Mutating a minibinder against a Streptomyces DUF6415 protein

The target was a DUF6415 family natural product biosynthesis protein from Streptomyces.

Target sequence: MSATQREVDAQLDVAAMRQDAAVLLDEGAPLIRYEDLQAAEHRYRVNLAWLLREVDVAIAGRPEDDVQAKVALAGMSEALRRLEEIEAVGLAGEVRRVRRLARSVLSLCDHHGTLTGLRMCTVCDKPITADQDSAPYDMFCTSSGGPTSDTHARCMPPAPGLTYGTVPRC

Starting binder: PPRPGESPGSRLLRLFAHRLARRVARRMRAEGIEPPEEALAALGTATASTSIVIFVEFQTAYLRARRRRRR

The two are predicted to dock like this:
């Protein structure tokens, strides 16, 4: 298996972890059973351990003063602090605790993508591989000067009003 | 202190994960739960990745034991 295929497989794993965490963080999600919350916590703990190792590897090749690496280290430290938290009293407190873990999953997925240089399409949430055309796309009203998003050329819309839910609209 | 081939970032993570694992082990003992001595000894030579795994396993075991006691 080529190194490029392993990179794609890792990005697919990261995409799955991101989607799993997003389910618990959805404001419209139904009330969760305690057993389902515990199962989600277990998955997030496994995923965070994997992500922490992957981001650590990605940082290892960077200079000490690299800004992206420093930001990632701060996120990893926060994830470790959250992993150390003990059970809260009551279901509502537990939901909040496990949601903090879910937010760290999303954060470390973002750091992994930034540090590995693999780009994710904002439209379809799939990797933009080296053999695919891509374009920066300014999906924000540009009065703020915000950064552009990476998108597959095939995913670019002919007009404004692109994907809802992953890129905010002005 | 740095170890051979260890990046500055990995060193910070190793030291932090090491500190957290020792703190969880102290909490386990305070509640009558014996932390695995072999894993504690391994922290002295562990990489950042190994230290993270040890910490996560300790915390998972600690939380599981606390849940059993609360019943």
């Amino acid at each position: 298996m080529s190194a490029t295929q392993r990179e794609v497989d890792a990005q697919l794993d990261v995409a799955a972890m991101r989607q799993d965490a997003a389910v618990l963080l959805d404001e419209g999600a139904p009330l969760i059973r305690y057993e389902d919350l515990q199962a989600a916590e277990h998955r997030y703990r496994v995923n965070l351990a994997w992500l922490l190792r992957e981001v650590d590897v990605a940082i290892a090749g960077r200079p000490e003063d690299d800004v992206q690496a420093k930001v990632a280290l701060a996120g990893m430290s926060e994830a470790l602090r959250r992993l150390e938290e003990i059970e809260a009293v009551g279901l509502a407190g537990e939901v909040r605790r496990v949601r903090r873990l879910a937010r760290s999953v999303l954060s470390l997925c973002d750091h992994h993508g930034t540090l590995t240089g693999l780009r994710m399409c904002t439209v379809c949430d799939k990797p933009i591989t080296a053999d695919q055309d891509s374009a920066p796309y300014d999906m924000f009203c540009t009065s703020s000067g915000g950064p552009t998003s990476d998108t597959h050329a095939r995913c670019m819309p002919p007009a404004p009003g692109l994907t809802y839910g992953t890129v905010p609209r002005c | 202190p740095p170890r051979p081939g260890e990046s500055p970032g990995s060193r910070l993570l190793r030291l932090f994960a090491h500190r957290l694992a020792r703190r969880v082990a102290r909490r386990m003992r305070a509640e009558g739960i014996e932390p695995p001595e072999e894993a504690l000894a391994a922290l002295g030579t562990a990489t950042a990745s190994t230290s993270i795994v040890i910490f996560v396993e300790f915390q998972t075991a600690y939380l599981r034991a606390r849940r059993r006691r609360r019943r």

All structures and binding effects described here came from computation, and none was measured.

The first step was S7V, and this variant was predicted to be a much weaker binder than the starting design. Binder Ser7, in the loop before helix 1, had rested against target Ala60. With valine there, the binder could not be placed reliably. A branched side chain may suit this turn into the helix poorly, but the small contact with Ala60 hardly explained so large a loss.

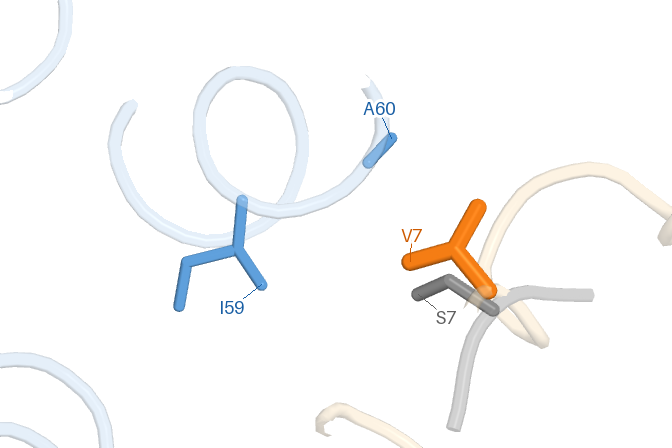
S7V beside target Ile59 and Ala60, with the old side chain in gray, the new one in orange and target residues in blue. In every panel, a dashed line is a polar contact in that particular model; some don't hold up in repeat predictions, and the text doesn't count them.

S10Y/F55M versus the starting design came out far weaker in the prediction. Binder Ser10, in helix 1, had hydrogen bonded to target Asp56, while Phe55, in helix 3, lay against target Leu80, Leu83 and Glu84. No dependable complex emerged. Tyrosine may have crowded the first site, or flexible methionine may have been a poor substitute for a flat ring at the second.

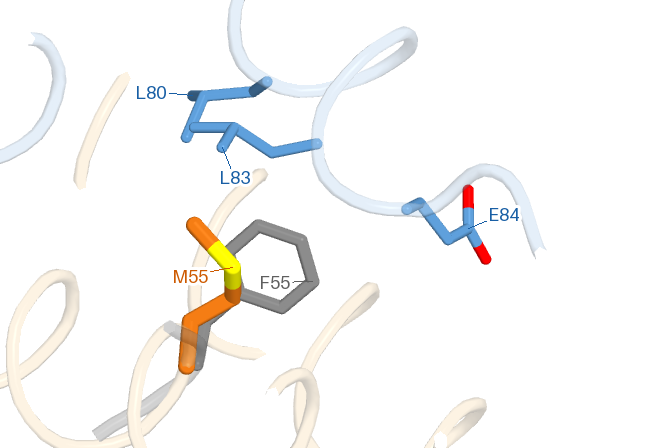
F55M laid onto the earlier pose, with target Leu80, Leu83 and Glu84.

The verdict on R27E was much poorer predicted binding. Arg27, in binder helix 1, had formed a salt bridge with target Glu84, whereas the glutamate found no lasting partner. The binder shifted, gaining contacts around target Asp56 and Met76 and losing others with Glu64, Leu73 and Ser77. The likely cause was the charge reversal, which turned attraction to Glu84 into repulsion.

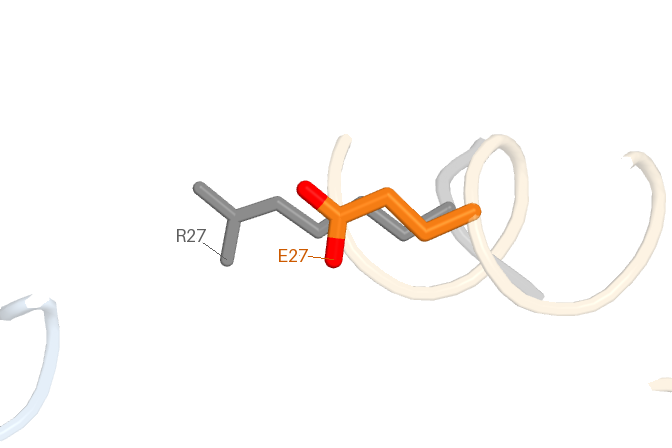
R27E with the old binder laid onto the new pose and no target residue near enough to draw.

For R70F, binding was expected to hold. Binder Arg70, at the end of helix 3, gave up a salt bridge with target Glu87, and the phenylalanine made no consistent contact, while binder Gln59 picked up one with target Arg45. This peripheral charge pair therefore seemed dispensable. With nothing gained overall, the starting design remained the current lead.

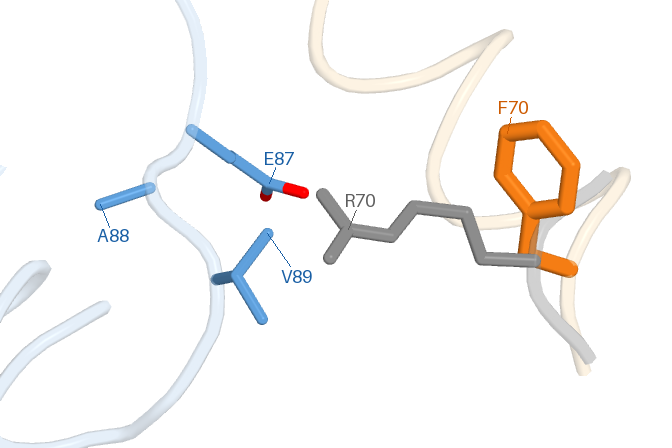
R70F near target Glu87, Ala88 and Val89.

Introducing Q59A was predicted to weaken binding severely. Gln59, in binder helix 3, had leaned on target Glu84 and hydrogen bonded to the backbone of Glu84 and Glu85, where a target helix gives way to a loop. Alanine's methyl group cannot make such bonds, and the variant had no convincing placement. That suggested the glutamine amide helped fix the binder in position.

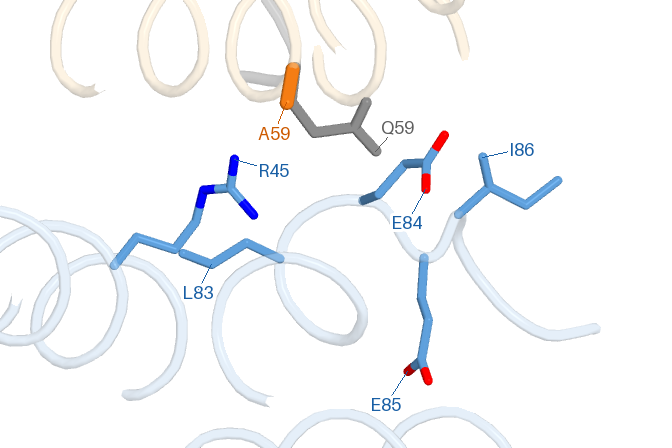
Q59A laid onto the earlier pose, with target Arg45, Leu83, Glu84, Glu85 and Ile86.

Next came L20K, which was modelled to bind more tightly than the current lead. Leu20, in binder helix 1, had touched target Leu80 and Glu84. Lysine kept both contacts and added a salt bridge to Glu84, probably a good match because its hydrocarbon stem can lie along a leucine while its charged tip meets an acid. Elsewhere, binder Gln59 reached target Arg45, while binder Phe16 let go of target Arg81 and binder Arg67 of target Glu87. L20K was carried forward.

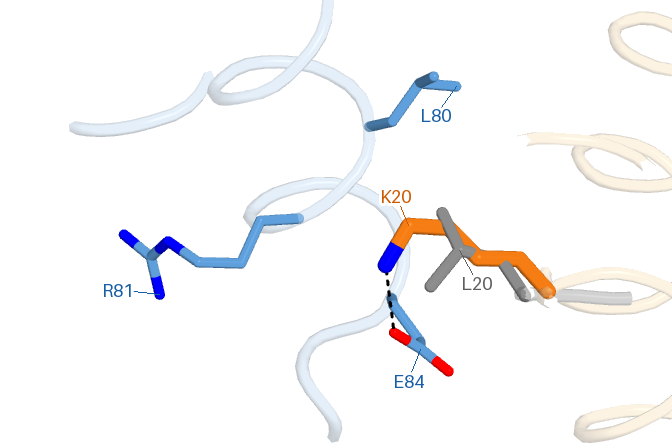
L20K with target Leu80, Arg81 and Glu84.

The F16L/R71Q variant, set against the current lead, was a stronger binder in the prediction. In that lead, Phe16 of helix 1 lay against target Ser77; leucine engaged both Ser77 and Leu80, and binder Arg23 settled against target Glu84. Position 71, the binder's last residue, had no stable contact before or after. A better fit of the smaller leucine was plausible, although the mutations were not tested separately. Both were kept.

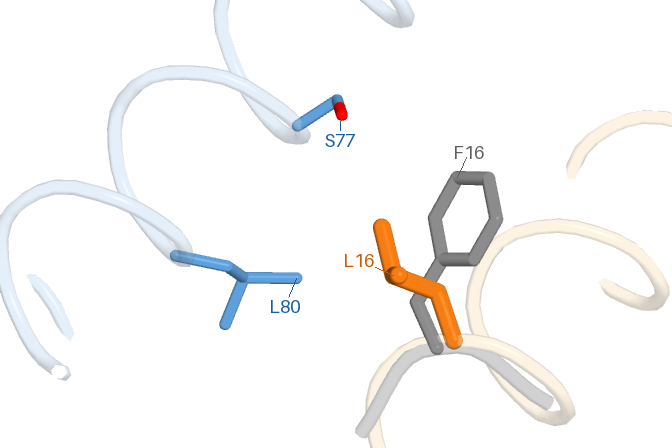
F16L with target Ser77 and Leu80.

F55Y/Q59K versus the current lead was computed to be far weaker, and no trustworthy arrangement of the two chains was found. Tyrosine added a hydroxyl to the binder ring that had sat against target Leu80 and Leu83. Lysine replaced the amide bonded to the backbone of target Glu84 and Glu85 with a group that can donate hydrogen bonds but cannot accept them. Either could have done the damage.

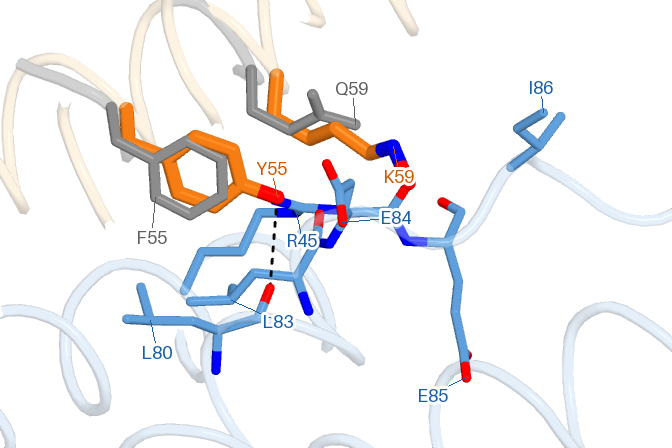
Q59K and F55Y with target Arg45, Leu80, Leu83, Glu84, Glu85 and Ile86.

The result for K20V/Q59T was much poorer predicted binding. The complex was too uncertain to read, so only the old contacts offered clues. Valine could not reproduce the salt bridge from binder Lys20 to target Glu84, and threonine, though polar, was probably too short to reach the target backbone as binder Gln59 had.

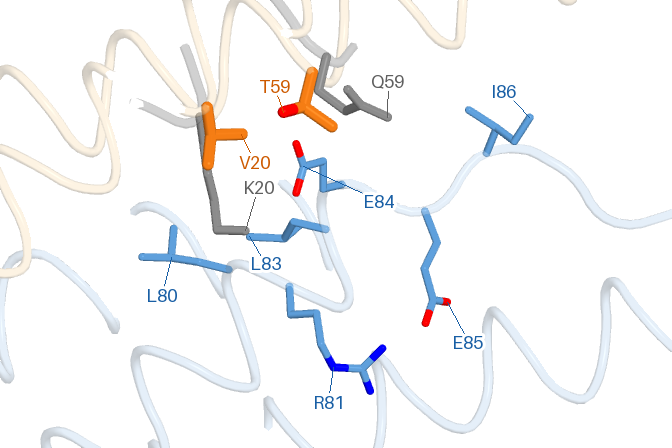
Q59T and K20V laid onto the earlier pose, with target Leu80, Arg81, Leu83, Glu84, Glu85 and Ile86.

For R23T/R67T, binding was expected to fall. Arg23, in binder helix 1, had lain against target Glu84 and formed a salt bridge with it, whereas threonine only grazed it. In helix 3, binder Arg67 had been close to the like charge of target Arg97, and its replacement had no regular partner. Any relief from that repulsion was apparently too small to pay for the lost bridge.

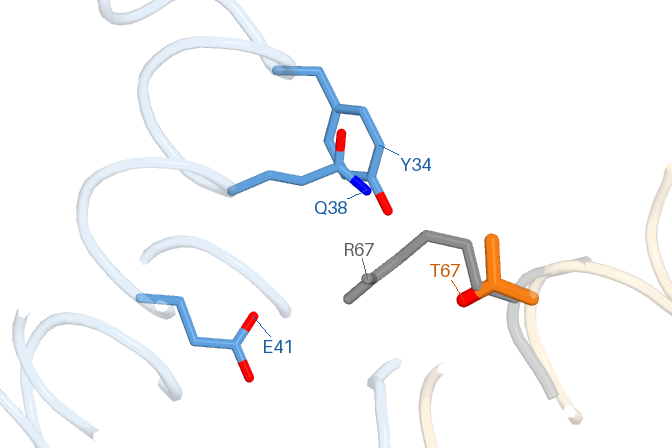
R67T near target Tyr34, Gln38 and Glu41.

Putting L13K/A48P into the binder was predicted to weaken binding greatly. Leu13, in helix 1, had contacted target Asp56 and Met76, but lysine lay against Leu73 instead. Binder residue 48 only brushed Asp56 as either alanine or proline. The binder moved, gaining a contact from its Thr60 to target Arg45 but losing the Ser10 hydrogen bond to Asp56, along with the Arg23 packing and Arg27 salt bridge at Glu84. A charge on a largely hydrophobic patch or a proline straining helix 3 could each have displaced it.

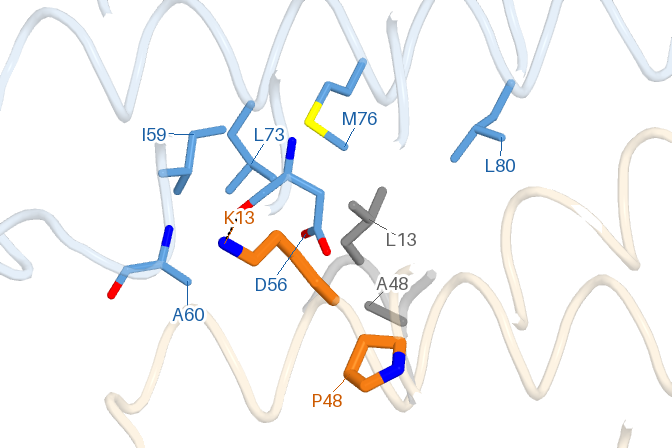
L13K and A48P with target Asp56, Ile59, Ala60, Leu73, Met76 and Leu80.

The S10R variant was modelled to bind more weakly than the current lead. Arginine exchanged the serine's hydrogen bond to target Asp56 for a salt bridge and also reached target Ile59 and Ala60. Further contacts appeared along helix 3, but binder Leu13 came away from Asp56 and binder Gln59 lost its bond to the backbone of target Glu85. Accommodating the long side chain may have disturbed interactions worth more than those it added.

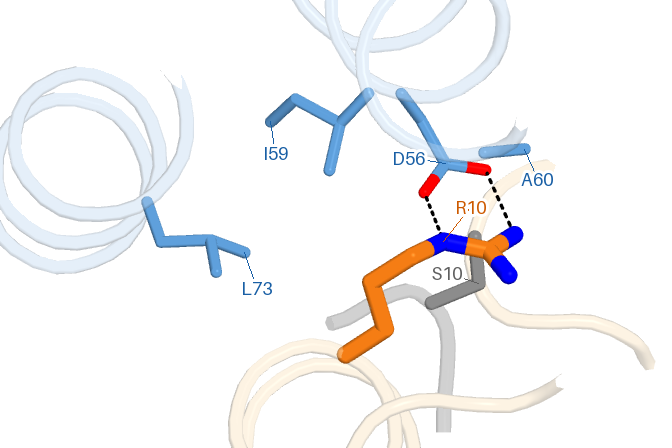
S10R with target Asp56, Ile59, Ala60 and Leu73.

The next step, S7Y/K20L/R70F, gave a much weaker predicted binder than the current lead. Where binder Ser7 had met only target Ala60, tyrosine spread across Ile59, Ala60, Pro63, Glu64 and Ala69. However, binder Leu20 lacked the lysine's salt bridge and scarcely reached target Leu80 and Glu84, and binder Arg23 no longer packed against Glu84. Phe70 lost the binder's faint contact from that position to target Glu87. Undoing L20K probably contributed, though the tyrosine may also have been costly despite its broad footprint.

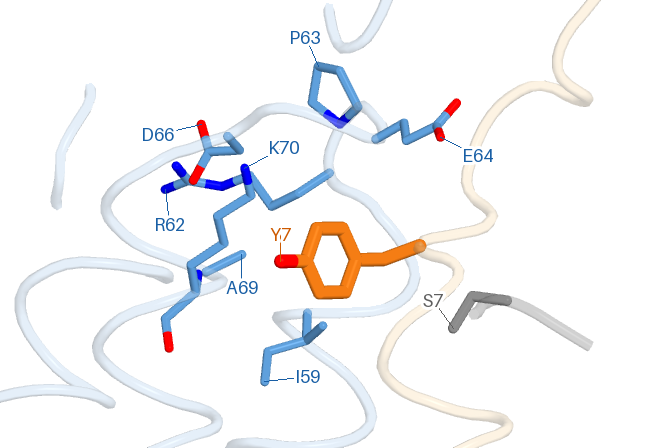
S7Y with target Ile59, Arg62, Pro63, Glu64, Asp66, Ala69 and Lys70.

P8R/L13V/H18Q versus the current lead came out stronger in the prediction. At the start of binder helix 1, Pro8 had simply rested on target Glu64. Arginine formed both a salt bridge and a backbone hydrogen bond with it, consistent with gaining a charge and the backbone NH that proline lacks. Binder Val13 kept the contact with target Met76 but not Asp56, and residue 18 stayed off the interface. The Glu64 interactions were the most visible explanation, but no mutation was isolated. All three were carried forward.

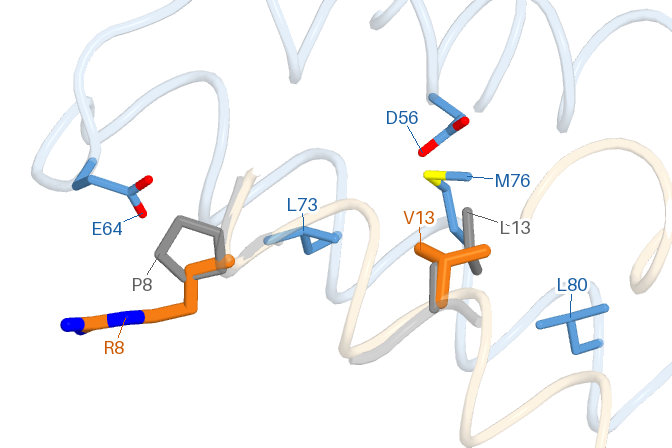
L13V and P8R with target Asp56, Glu64, Leu73, Met76 and Leu80.

The verdict on Q59M/L63F/R67K, all in binder helix 3, was far poorer predicted binding. Phe63 reached target Glu41, Arg45 and Arg97 in addition to the leucine's partner Ile86. Lys67 hydrogen bonded to target Gln38, which arginine had only skimmed, and binder Arg27 gained a bond to the backbone of target Glu84. Met59 lay against target Leu83 and Glu84 but made none of the glutamine's hydrogen bonds. That loss may have outweighed the additions, in keeping with Q59A.

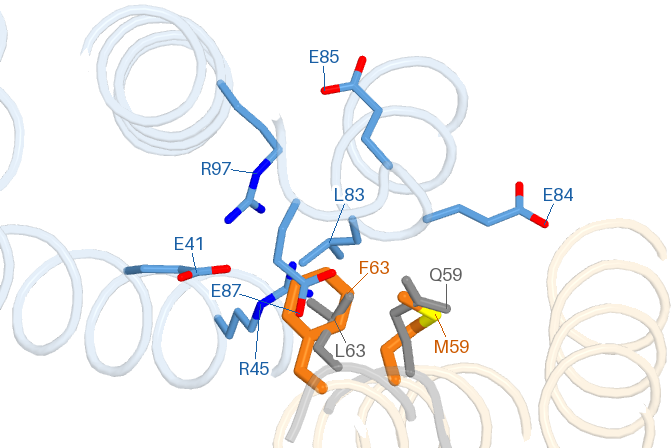
L63F and Q59M with target Glu41, Arg45, Leu83, Glu84, Glu85, Glu87 and Arg97.

For L16N/Q59Y, binding was expected to fall sharply, and the binder's position became uncertain. Asparagine put a polar group where binder Leu16 had covered target Ser77 and Leu80. Tyrosine put a bulky ring where binder Gln59 had bonded to the target backbone. Both looked like chemical mismatches, and their shares of the loss could not be separated.

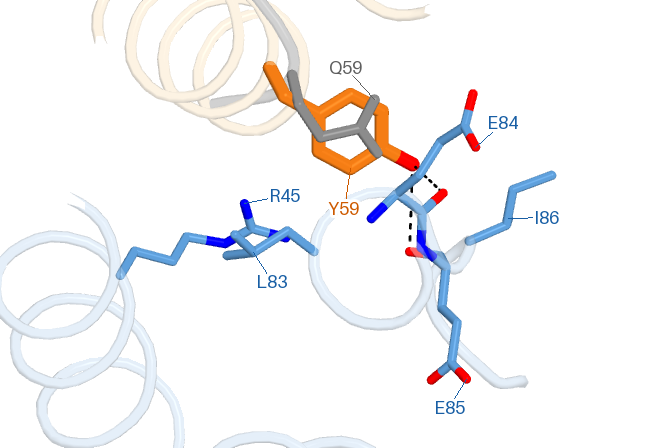
Q59Y with target Arg45, Leu83, Glu84, Glu85 and Ile86.

Introducing R8N/I52W/F55E was predicted to weaken binding drastically, with no credible complex to inspect. Asparagine removed the binder charge paired with target Glu64, and tryptophan added bulk where binder Ile52 had fitted against target Leu52 and Arg53. Glutamate replaced the Phe55 ring with an acid, presumably unwelcome beside target Leu80, Leu83 and the negatively charged Glu84.

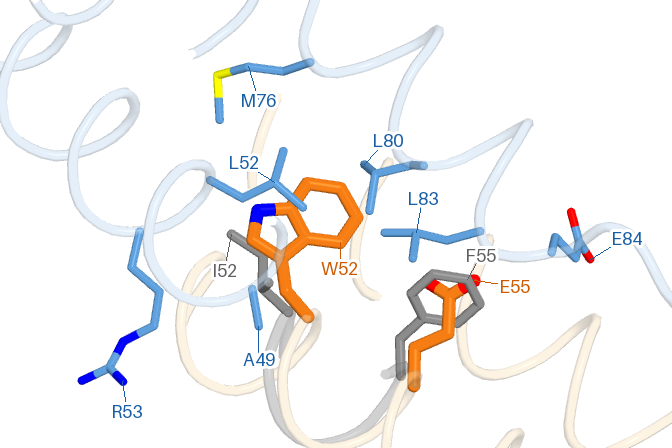
I52W and F55E laid onto the earlier pose, with target Ala49, Leu52, Arg53, Met76, Leu80, Leu83 and Glu84.

The best design overall carried P8R/L13V/F16L/H18Q/L20K/R71Q. It was predicted to bind far better than the starting design, with a confidently modelled interface.

Final binder: PPRPGESRGSRLVRLLAQRKARRVARRMRAEGIEPPEEALAALGTATASTSIVIFVEFQTAYLRARRRRRQ

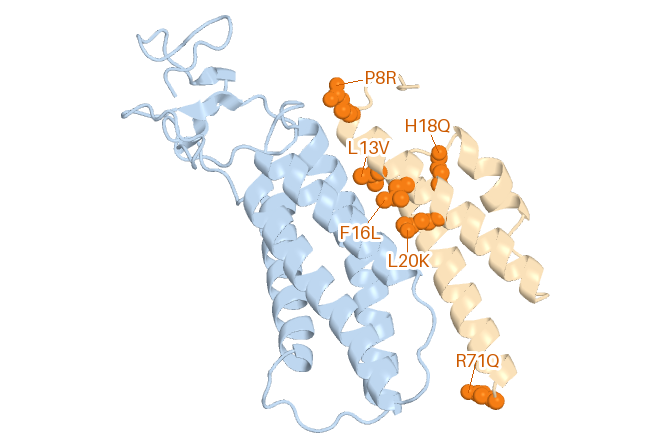
The final complex, with the target in pale blue, the binder in pale orange and side chains that differ from the start as orange spheres.

Taken together, the predictions favored a binder that engaged target Glu84 in two ways. From helix 1, the long, positive side chains of Lys20, Arg23 and Arg27 paired with its carboxylate. From helix 3, Gln59 hydrogen bonded to its backbone and that of Glu85. Every variant lacking that glutamine fared far worse, although only alanine was tested alone.

Alongside this polar anchor, the favored design kept hydrophobic side chains on the target's hydrophobic surface: binder Val13 on Met76, Leu16 on Leu80, Phe55 on Leu80 and Leu83, Ile52 on Leu52, Val56 on Ala49 and Leu63 on Ile86. Near the start of helix 1, it had Arg8 facing target Glu64 and small serines at positions 7 and 10, the latter bonded to target Asp56. Binder Arg66 and Arg70 paired with target Glu87, though the Arg70 bridge had appeared expendable.

The predictions argued against an acid facing Glu84, larger residues at binder positions 7 and 10, and any of the replacements tried for Gln59. Less directly, through combined mutations, they disfavored polar or charged groups at binder positions 13, 16 and 55 and a proline in helix 3. Extra contacts did not rescue variants that gave up the key interactions around target Glu84 and Glu85.